# Designing a minibinder for flagellar protein FlaF

The target is the bacterial flagellar protein FlaF.

Target sequence: MQEATDAYTKVGKITRTPRDLEASLLLKAASQLQSIKDNWGSESEKLEEALLYNRKLWTIFMSTITQADNPMPIDVKNNIASLGAFVLHQTLVVQNGPGTSDMLTSLISINRELAAGLHASAA

Starting binder sequence: MTAKQAKHFVRAAKEALKVAAEFYKENPGDKLLLDIFENISDIYQKMKSYYEEVKRKEEEENQ

The two are predicted to dock like this:
């Protein structure tokens, strides 16, 4: 009964675009880092996990952005990939240093701005 | 892509540039930090140039 109904609910659902998925994950990474920044004294142990998440996300994102089937303009793809190299480096700097909550601000801001730029505009 | 989307990418690059500039300023003469700063500065300028081109196209569409 529900199997046939589930097949037909596809008309009412909108499949998330790859850009919207990427934006969502960037915002999740930023949110995790923001929570740690806001609760530095009690959540600093979570910092390594959040930085690892951000590093894994950016590693995958840089790999997928270089794919020929990614429809973004080539100049944009190249610029974001180069920015990604900085993000990975900065994530490592925060990971290996004594760490202050202020060091998270740039990672949070970059992820949020990238996510805003990746969201598909209604025409 | 829209000018609004492109502007967000400029803002992301600007944030990276601020950090890279600060690191180099605190460590003058470090060749790695200089390379990082120059690379990010180049990315920022390229993203700005792309934004200005998209913005110009949008203005032409509205004339």
């Amino acid at each position: 009964m529900q199997e046939a109904t589930d097949a037909y609910t596809k008309v009412g659902k909108i499949t998330r675009t790859p850009r919207d998925l990427e934006a969502s994950l960037l915002l999740k990474a930023a949110s995790q880092l923001q929570s740690i920044k806001d609760n530095w004294g009690s959540e600093s142990e979570k910092l390594e996990e959040a930085l690892l998440y951000n590093r894994k996300l950016w590693t995958i994102f840089m790999s997928t952005i270089t794919q020929a089937d990614n429809p973004m303009p080539i100049d944009v793809k190249n610029n974001i990939a180069s920015l990604g190299a900085f993000v990975l480096h900065q994530t490592l700097v925060v990971q290996n240093g004594p760490g202050t909550s202020d060091m998270l601000t740039s990672l949070i801001s970059i992820n949020r701005e990238l996510a805003a730029g990746l969201h598909a505009s209604a025409a | 892509m829209t000018a609004k989307q492109a502007k967000h990418f400029v803002r992301a690059a600007k944030e990276a540039l601020k950090v890279a500039a600060e690191f180099y300023k605190e460590n003058p003469g470090d060749k790695l930090l200089l390379d990082i700063f120059e690379n990010i500065s180049d990315i920022y300028q390229k993203m700005k140039s792309y934004y200005e081109e998209v913005k110009r196209k949008e203005e032409e569409e509205n004339q």

Every structure here, like every gain, loss or tie, is a computational estimate rather than a measurement.

## Design 1: Ile40 to Met

The starting binder is our first reference. Its Ile40, in helix 2, rests against target Phe86 and is changed to Met.

The two perform about equally in silico, so the reference stays. Met40 meets the same ring, which suggests that either greasy side chain can cover it.

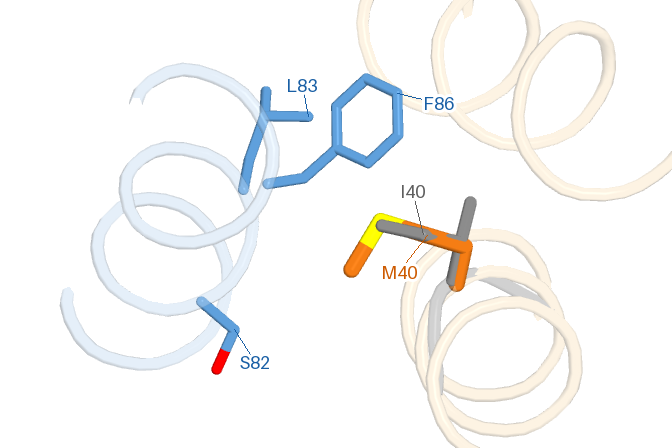
Ile40 to Met near target Ser82, Leu83 and Phe86, with the old side chain gray, the new one orange and target residues blue. Only one of the repeated predictions is pictured each time, with dashes for its possible hydrogen bonds; some don't hold up in repeat predictions, and the text doesn't count them.

## Design 2: Gln5 to Arg and Glu15 to Gln

Both changes are in binder helix 1. Gln5 hydrogen-bonds to the backbone of target Gly117, while Glu15 lies along target Ser106, Ser109 and Ile110.

The pair brings a large predicted loss and is dropped. No reliable binding arrangement emerges, so there are no new contacts to inspect. Arg may disturb the backbone bond, or position 15 may need its negative charge.

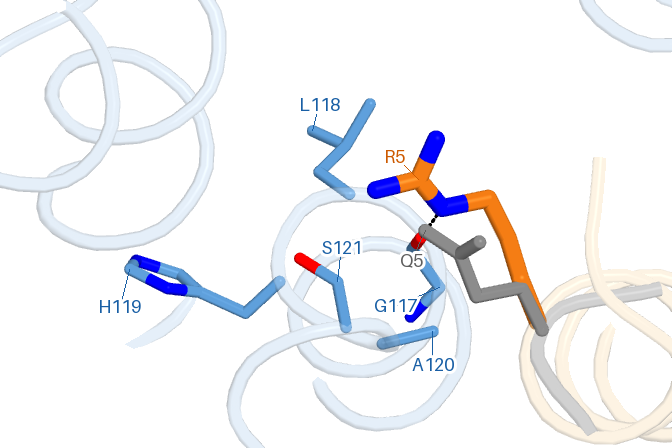
Gln5 to Arg beside the target stretch from Gly117 to Ser121.

## Design 3: Phe9 to Trp and Glu15 to Tyr

Binder Phe9 sits among target Val76, Ile80, Leu114, Gly117 and Leu118, a largely hydrophobic patch. Glu15 again gives up its place by the target's serines and Ile110.

This design badly underperforms in silico and is discarded. The model cannot place it with confidence. Trp may be too big for the space Phe fills, though Tyr15 could equally be responsible.

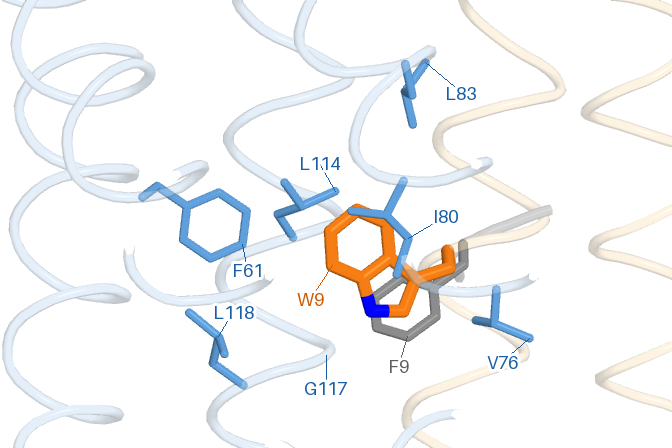
Phe9 to Trp amid target residues including Val76, Ile80, Leu114 and Leu118.

## Design 4: Phe23 to Thr

Phe23, in binder helix 1, leans on target Gln90 and Val93.

Swapping it for Thr gives a large predicted gain, and this becomes the reference. Thr23 makes no lasting contact with the target, so new packing cannot explain the result. Perhaps a big hydrophobic ring is awkward beside polar Gln90, and removing it lets the binder settle.

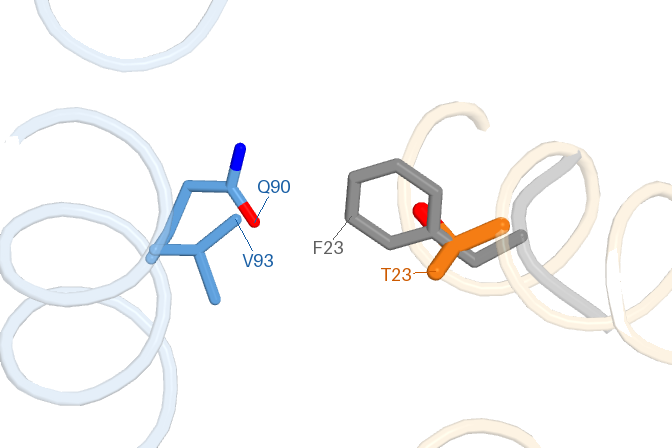
Phe23 to Thr next to target Gln90 and Val93.

## Design 5: Met1 to Ile and Lys46 to Phe

Met1, at the binder's N-terminus, touches target Val76. Lys46, in helix 2, only grazes target Asn79.

The result is a predicted loss, and neither change is kept. Ile1 contacts target Met72 instead, Phe46 lies against target Asp75, Val76 and Asn79, and binder Ala12 loses target Ile110. The ring finds partners, but an acid and an amide are probably poor company for it.

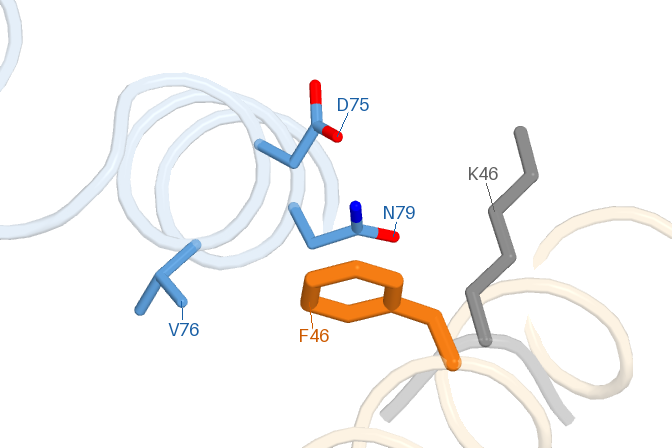
Lys46 to Phe alongside target Asp75, Val76 and Asn79.

## Design 6: Ala16 to Ile

Ala16, in binder helix 1, puts its methyl group against target Phe86.

With Ile there, the prediction is essentially unchanged, and the reference keeps Ala. Ile16 reaches target Leu83, Phe86, Val87 and Ile110, and binder Glu15 gains a hydrogen bond to target Ser106. However, binder Ala12, Ile36 and Ile43 lose target Ile110, His89 and Ser82, respectively. The extra bulk seems to trade contacts in one place for contacts in another.

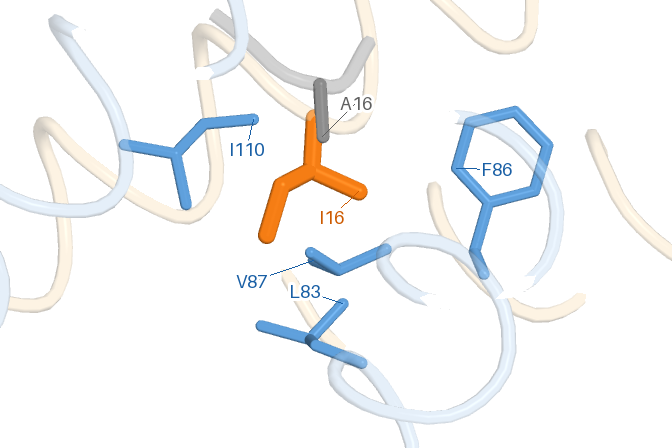
Ala16 to Ile among target Leu83, Phe86, Val87 and Ile110.

## Design 7: Arg11 to Tyr and Ile36 to Leu

Arg11, in binder helix 1, lies against target Glu113. Ile36, in helix 2, touches target Phe86 and His89.

Together the changes produce a large predicted loss and are set aside. Tyr11 still meets Glu113 but has no positive charge to complement it, and Leu36 keeps Phe86 while losing His89. Either could matter, and a new contact between binder Met1 and target Met72 does not compensate.

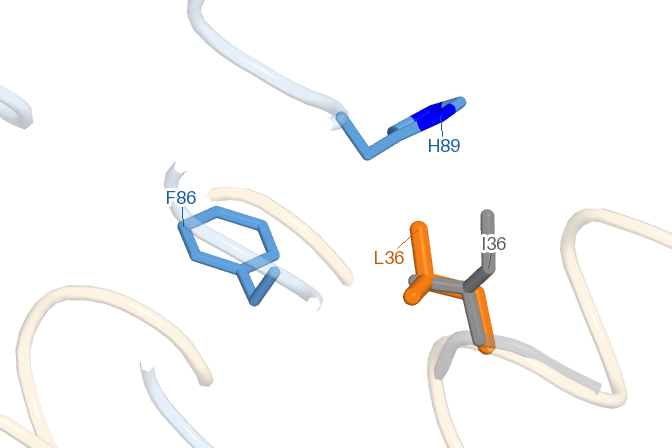
Ile36 to Leu near target Phe86 and His89.

## Design 8: Thr23 to Gln and Ile40 to Arg

Binder Thr23 has no regular partner on the target, whereas Ile40 covers target Phe86.

The design underperforms in silico, so the reference stands. Gln23 just brushes target Gln90, and Arg40 stays on Phe86. Other contacts reshuffle: binder Ile36 loses Phe86, and binder Ala12 moves from target Ile110 to Leu83. A charged group in this greasy area is a plausible cost, although the changes are not tested apart.

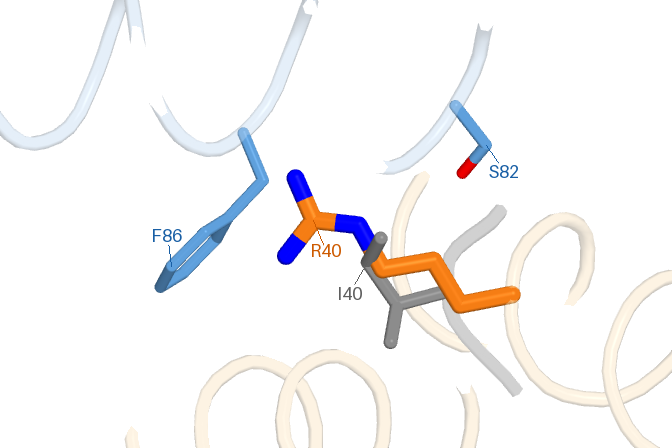
Ile40 to Arg beside target Ser82 and Phe86.

## Design 9: Thr23 to His and Lys25 to Arg

Neither Thr23 nor Lys25, both in binder helix 1, consistently touches the target.

This pair outperforms the reference in silico and replaces it. His23 lightly touches target Gln90 and Val93, while Arg25 stays clear of the interface. A smaller, more polar ring may suit this spot better than the original Phe, but such faint contacts explain little, and Arg25 may contribute.

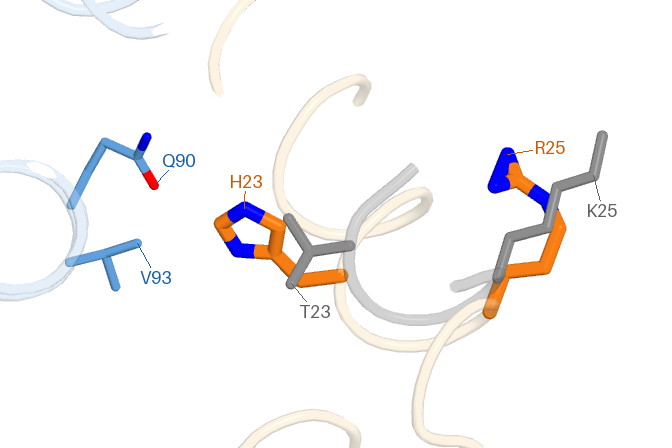
Thr23 to His and Lys25 to Arg, shown with target Gln90 and Val93.

## Design 10: Ile40 to Met and Glu52 to Leu

Both positions are in binder helix 2. Ile40 sits on target Phe86, and Glu52 has no stable target contact.

The outcome is a predicted gain, and both changes join the reference. Met40 spans target Leu83 and Phe86, and binder Ile43 now reaches Leu83 too. Leu52 remains off the interface. Met40 alone was neutral in Design 1, so the benefit may come from Leu52, perhaps by stabilizing the binder, or from the combination with changes kept since.

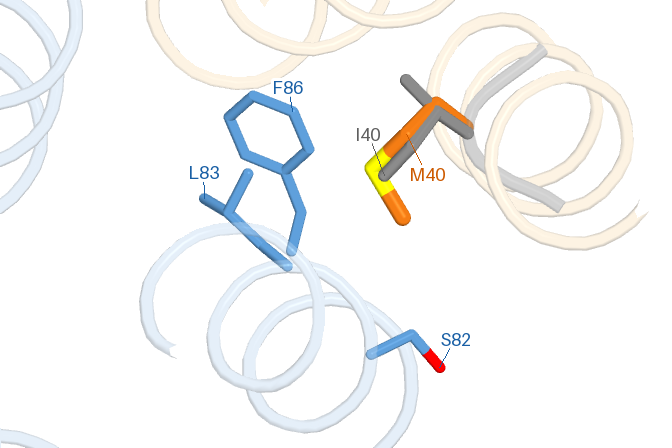
Ile40 to Met with target Ser82, Leu83 and Phe86.

## Design 11: His8 to Thr and Leu32 to Ile

His8, in binder helix 1, hydrogen-bonds to target Glu113 and rests on Ala116 and Gly117. Leu32, in helix 2, skims target His89.

A predicted loss follows, leaving the reference as it is. Thr8 keeps the packing and bonds to the backbone of Glu113 and Gly117, binder Arg11 gains a salt bridge with Glu113, and Ile32 loses touch with the target. These contacts look reasonable and do not readily explain the decline.

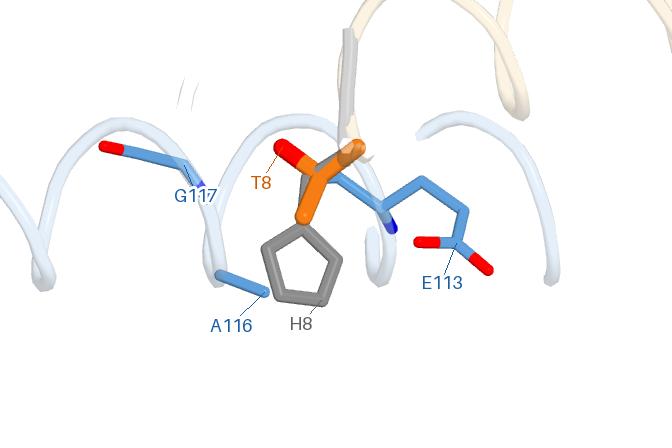
His8 to Thr against target Glu113, Ala116 and Gly117.

## Design 12: Glu15 to Asp and Ile36 to Phe

Binder Glu15 stretches across target Ser106, Ser109 and Ile110. In the current reference, Ile36 contacts target His89.

In silico, the design underperforms by a wide margin and is not kept. Asp15 hydrogen-bonds to Ser109 but gives up Glu's packing. Phe36 touches target Phe86 and His89, while binder Ile43 loses target Leu83 and Gln5 loses target Ser121. Since Asp keeps the charge, Glu's length may matter, or Phe36 may push the helices apart.

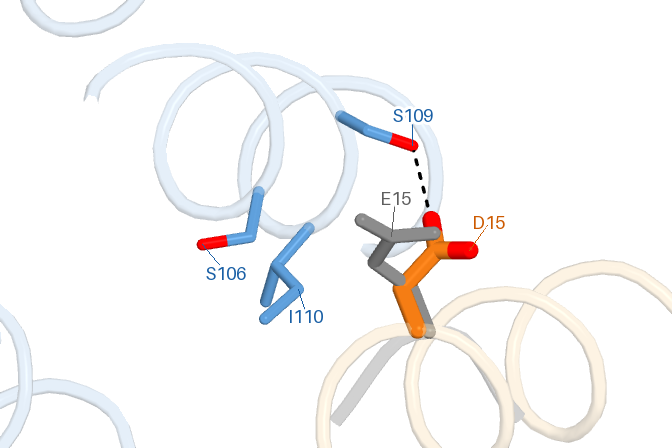
Glu15 to Asp near target Ser106, Ser109 and Ile110.

## Design 13: His8 to Phe and His23 to Leu

Binder His8 bonds to target Glu113 and covers Ala116 and Gly117. His23 makes glancing contact with target Gln90 and Val93.

The predicted loss is large, and both histidines stay. No trustworthy complex is modelled. Phe cannot make His8's side-chain hydrogen bond, and Leu returns a hydrophobic group to position 23, so both are suspects.

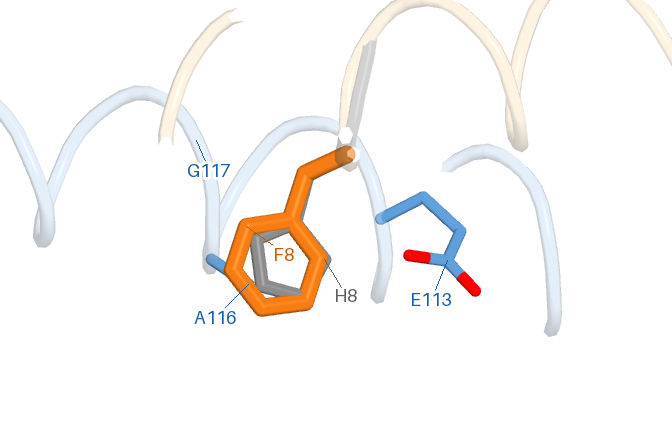
His8 to Phe beside target Glu113, Ala116 and Gly117.

## Design 14: Arg11 to Trp and Ala13 to Arg

In binder helix 1, Arg11 lies on target Glu113 and Ala13 only just reaches target Leu83.

This design heavily underperforms in silico and is rejected. Its placement on the target is uncertain. Trp removes the positive charge beside Glu113, while Arg13 likely forces a long, charged side chain into a tight, hydrophobic space.

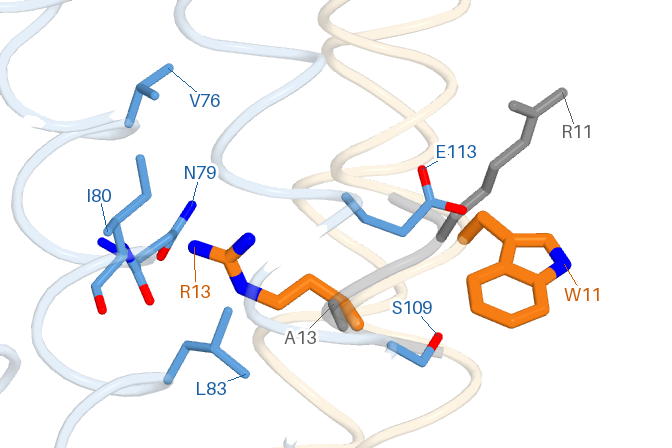
Arg11 to Trp and Ala13 to Arg, laid onto the earlier design's pose, with target residues including Asn79, Leu83 and Glu113.

## Design 15: Lys4 to Met and Lys46 to Gln

Lys4, in binder helix 1, has no persistent target contact. Lys46, in helix 2, brushes target Asn79.

There is no clear predicted change, so the reference is retained. Met4 also stays off the target. Gln46 packs against Asn79 and hydrogen-bonds to it, while binder Gln5 loses target Ser121. An exposed hydrogen bond competes with water, which may be why it adds so little.

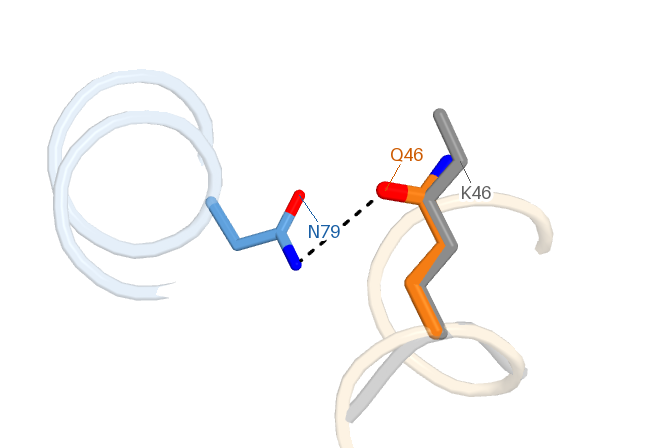
Lys46 to Gln next to target Asn79.

## Design 16: Ala13 to Ile and Met40 to Gly

Binder Ala13 sits at the edge of contact with target Leu83, and Met40 covers both Leu83 and Phe86.

The changes cause a large predicted loss and go no further. Ile13 packs against target Asn79 and Leu83, but Gly40 merely grazes target Ser82. Binder Ile43 also loses Leu83, and Ala12 shifts from target Ile110 to Leu83. Gly probably leaves a cavity and loosens helix 2, and Ile13 may add crowding.

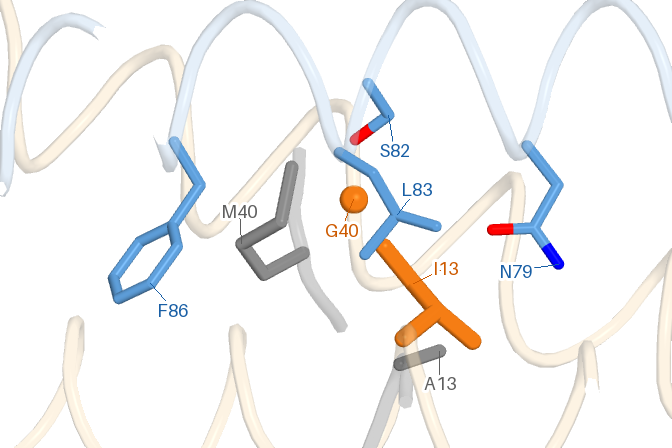
Ala13 to Ile and Met40 to Gly with target Asn79, Ser82, Leu83 and Phe86.

## Design 17: Met1 to Ala and Ala16 to Asn

Binder Met1 touches target Val76, and Ala16 faces target Phe86.

Here the prediction shows a large loss, and the reference holds. The binder is modelled in a different position, with Ala1 off the target and Asn16 against target Phe61 and Thr64, hydrogen-bonding to the latter. Since position 16 tolerated Ile, Asn's polarity is a likelier problem than its size, though shortening Met1 may also count.

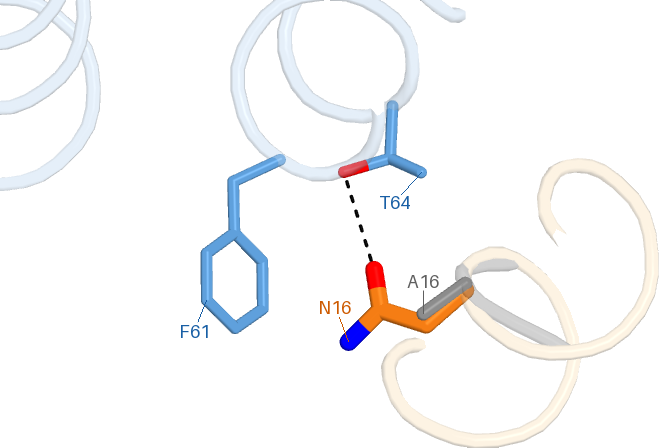
Ala16 to Asn near target Phe61 and Thr64, with the old binder laid onto the new pose.

## Design 18: His8 to Lys and Glu15 to Asn

Binder His8 pairs with target Glu113 and lies over Ala116 and Gly117. Glu15 runs along target Ser106, Ser109 and Ile110.

The design underperforms sharply in silico and is abandoned. The model finds no convincing way to dock it. Lys could complement Glu113 but lacks His's flat ring, and Asn is shorter than Glu and uncharged. Either might be the cause.

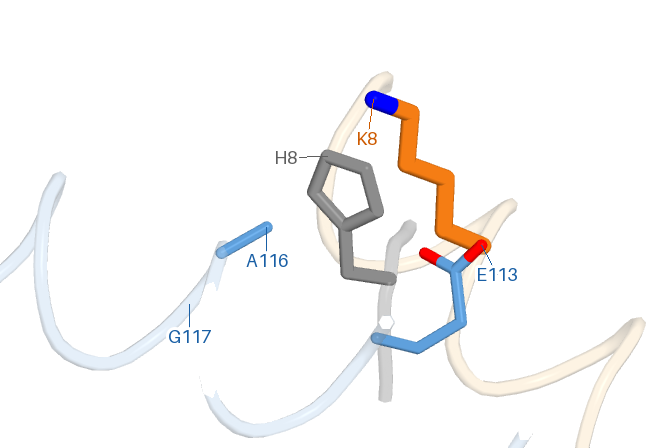
His8 to Lys alongside target Glu113, Ala116 and Gly117.

## The final binder and what FlaF wants

The best binder overall is Design 10, which carries Phe23 to His, Lys25 to Arg, Ile40 to Met and Glu52 to Leu. It shows a large predicted gain over the start, and its interface is modelled with confidence.

Final binder sequence: MTAKQAKHFVRAAKEALKVAAEHYRENPGDKLLLDIFENMSDIYQKMKSYYLEVKRKEEEENQ

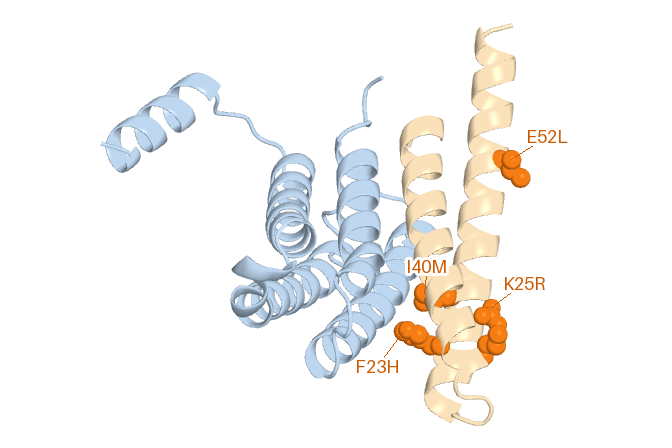
The whole final complex, with the target pale blue, the binder pale orange and side chains that differ from the start as orange spheres.

The predictions favor a hydrophobic center on the binder. Phe9 fills the patch around target Val76, Ile80 and Leu114. Ala16, Val19 and Met40 surround target Phe86, with Ile36 on nearby His89. Ile43, Met47 and Tyr50 continue along the target from Leu83 to Pro73. Positions 16 and 40 both accept Ile, whereas designs with Asn16, Arg40 or Gly40 do worse, as do those that enlarge Phe9 or Ala13.

Along helix 1, the predictions favor keeping the polar residues: Gln5 for the backbone of target Gly117, His8 and Arg11 for target Glu113, and Glu15 for target Ser106, Ser109 and Ile110. Every design that replaces one of these shows a predicted loss, though always with a second change present, so their individual importance is inferred.

The clearest single lesson is at binder position 23, near target Gln90 and Val93, where the predictions favor a modest polar side chain such as Thr or His. Avoid Phe there, and avoid adding bulk or hydrogen bonds simply to make more contact, since that alone does not reliably bring a predicted gain.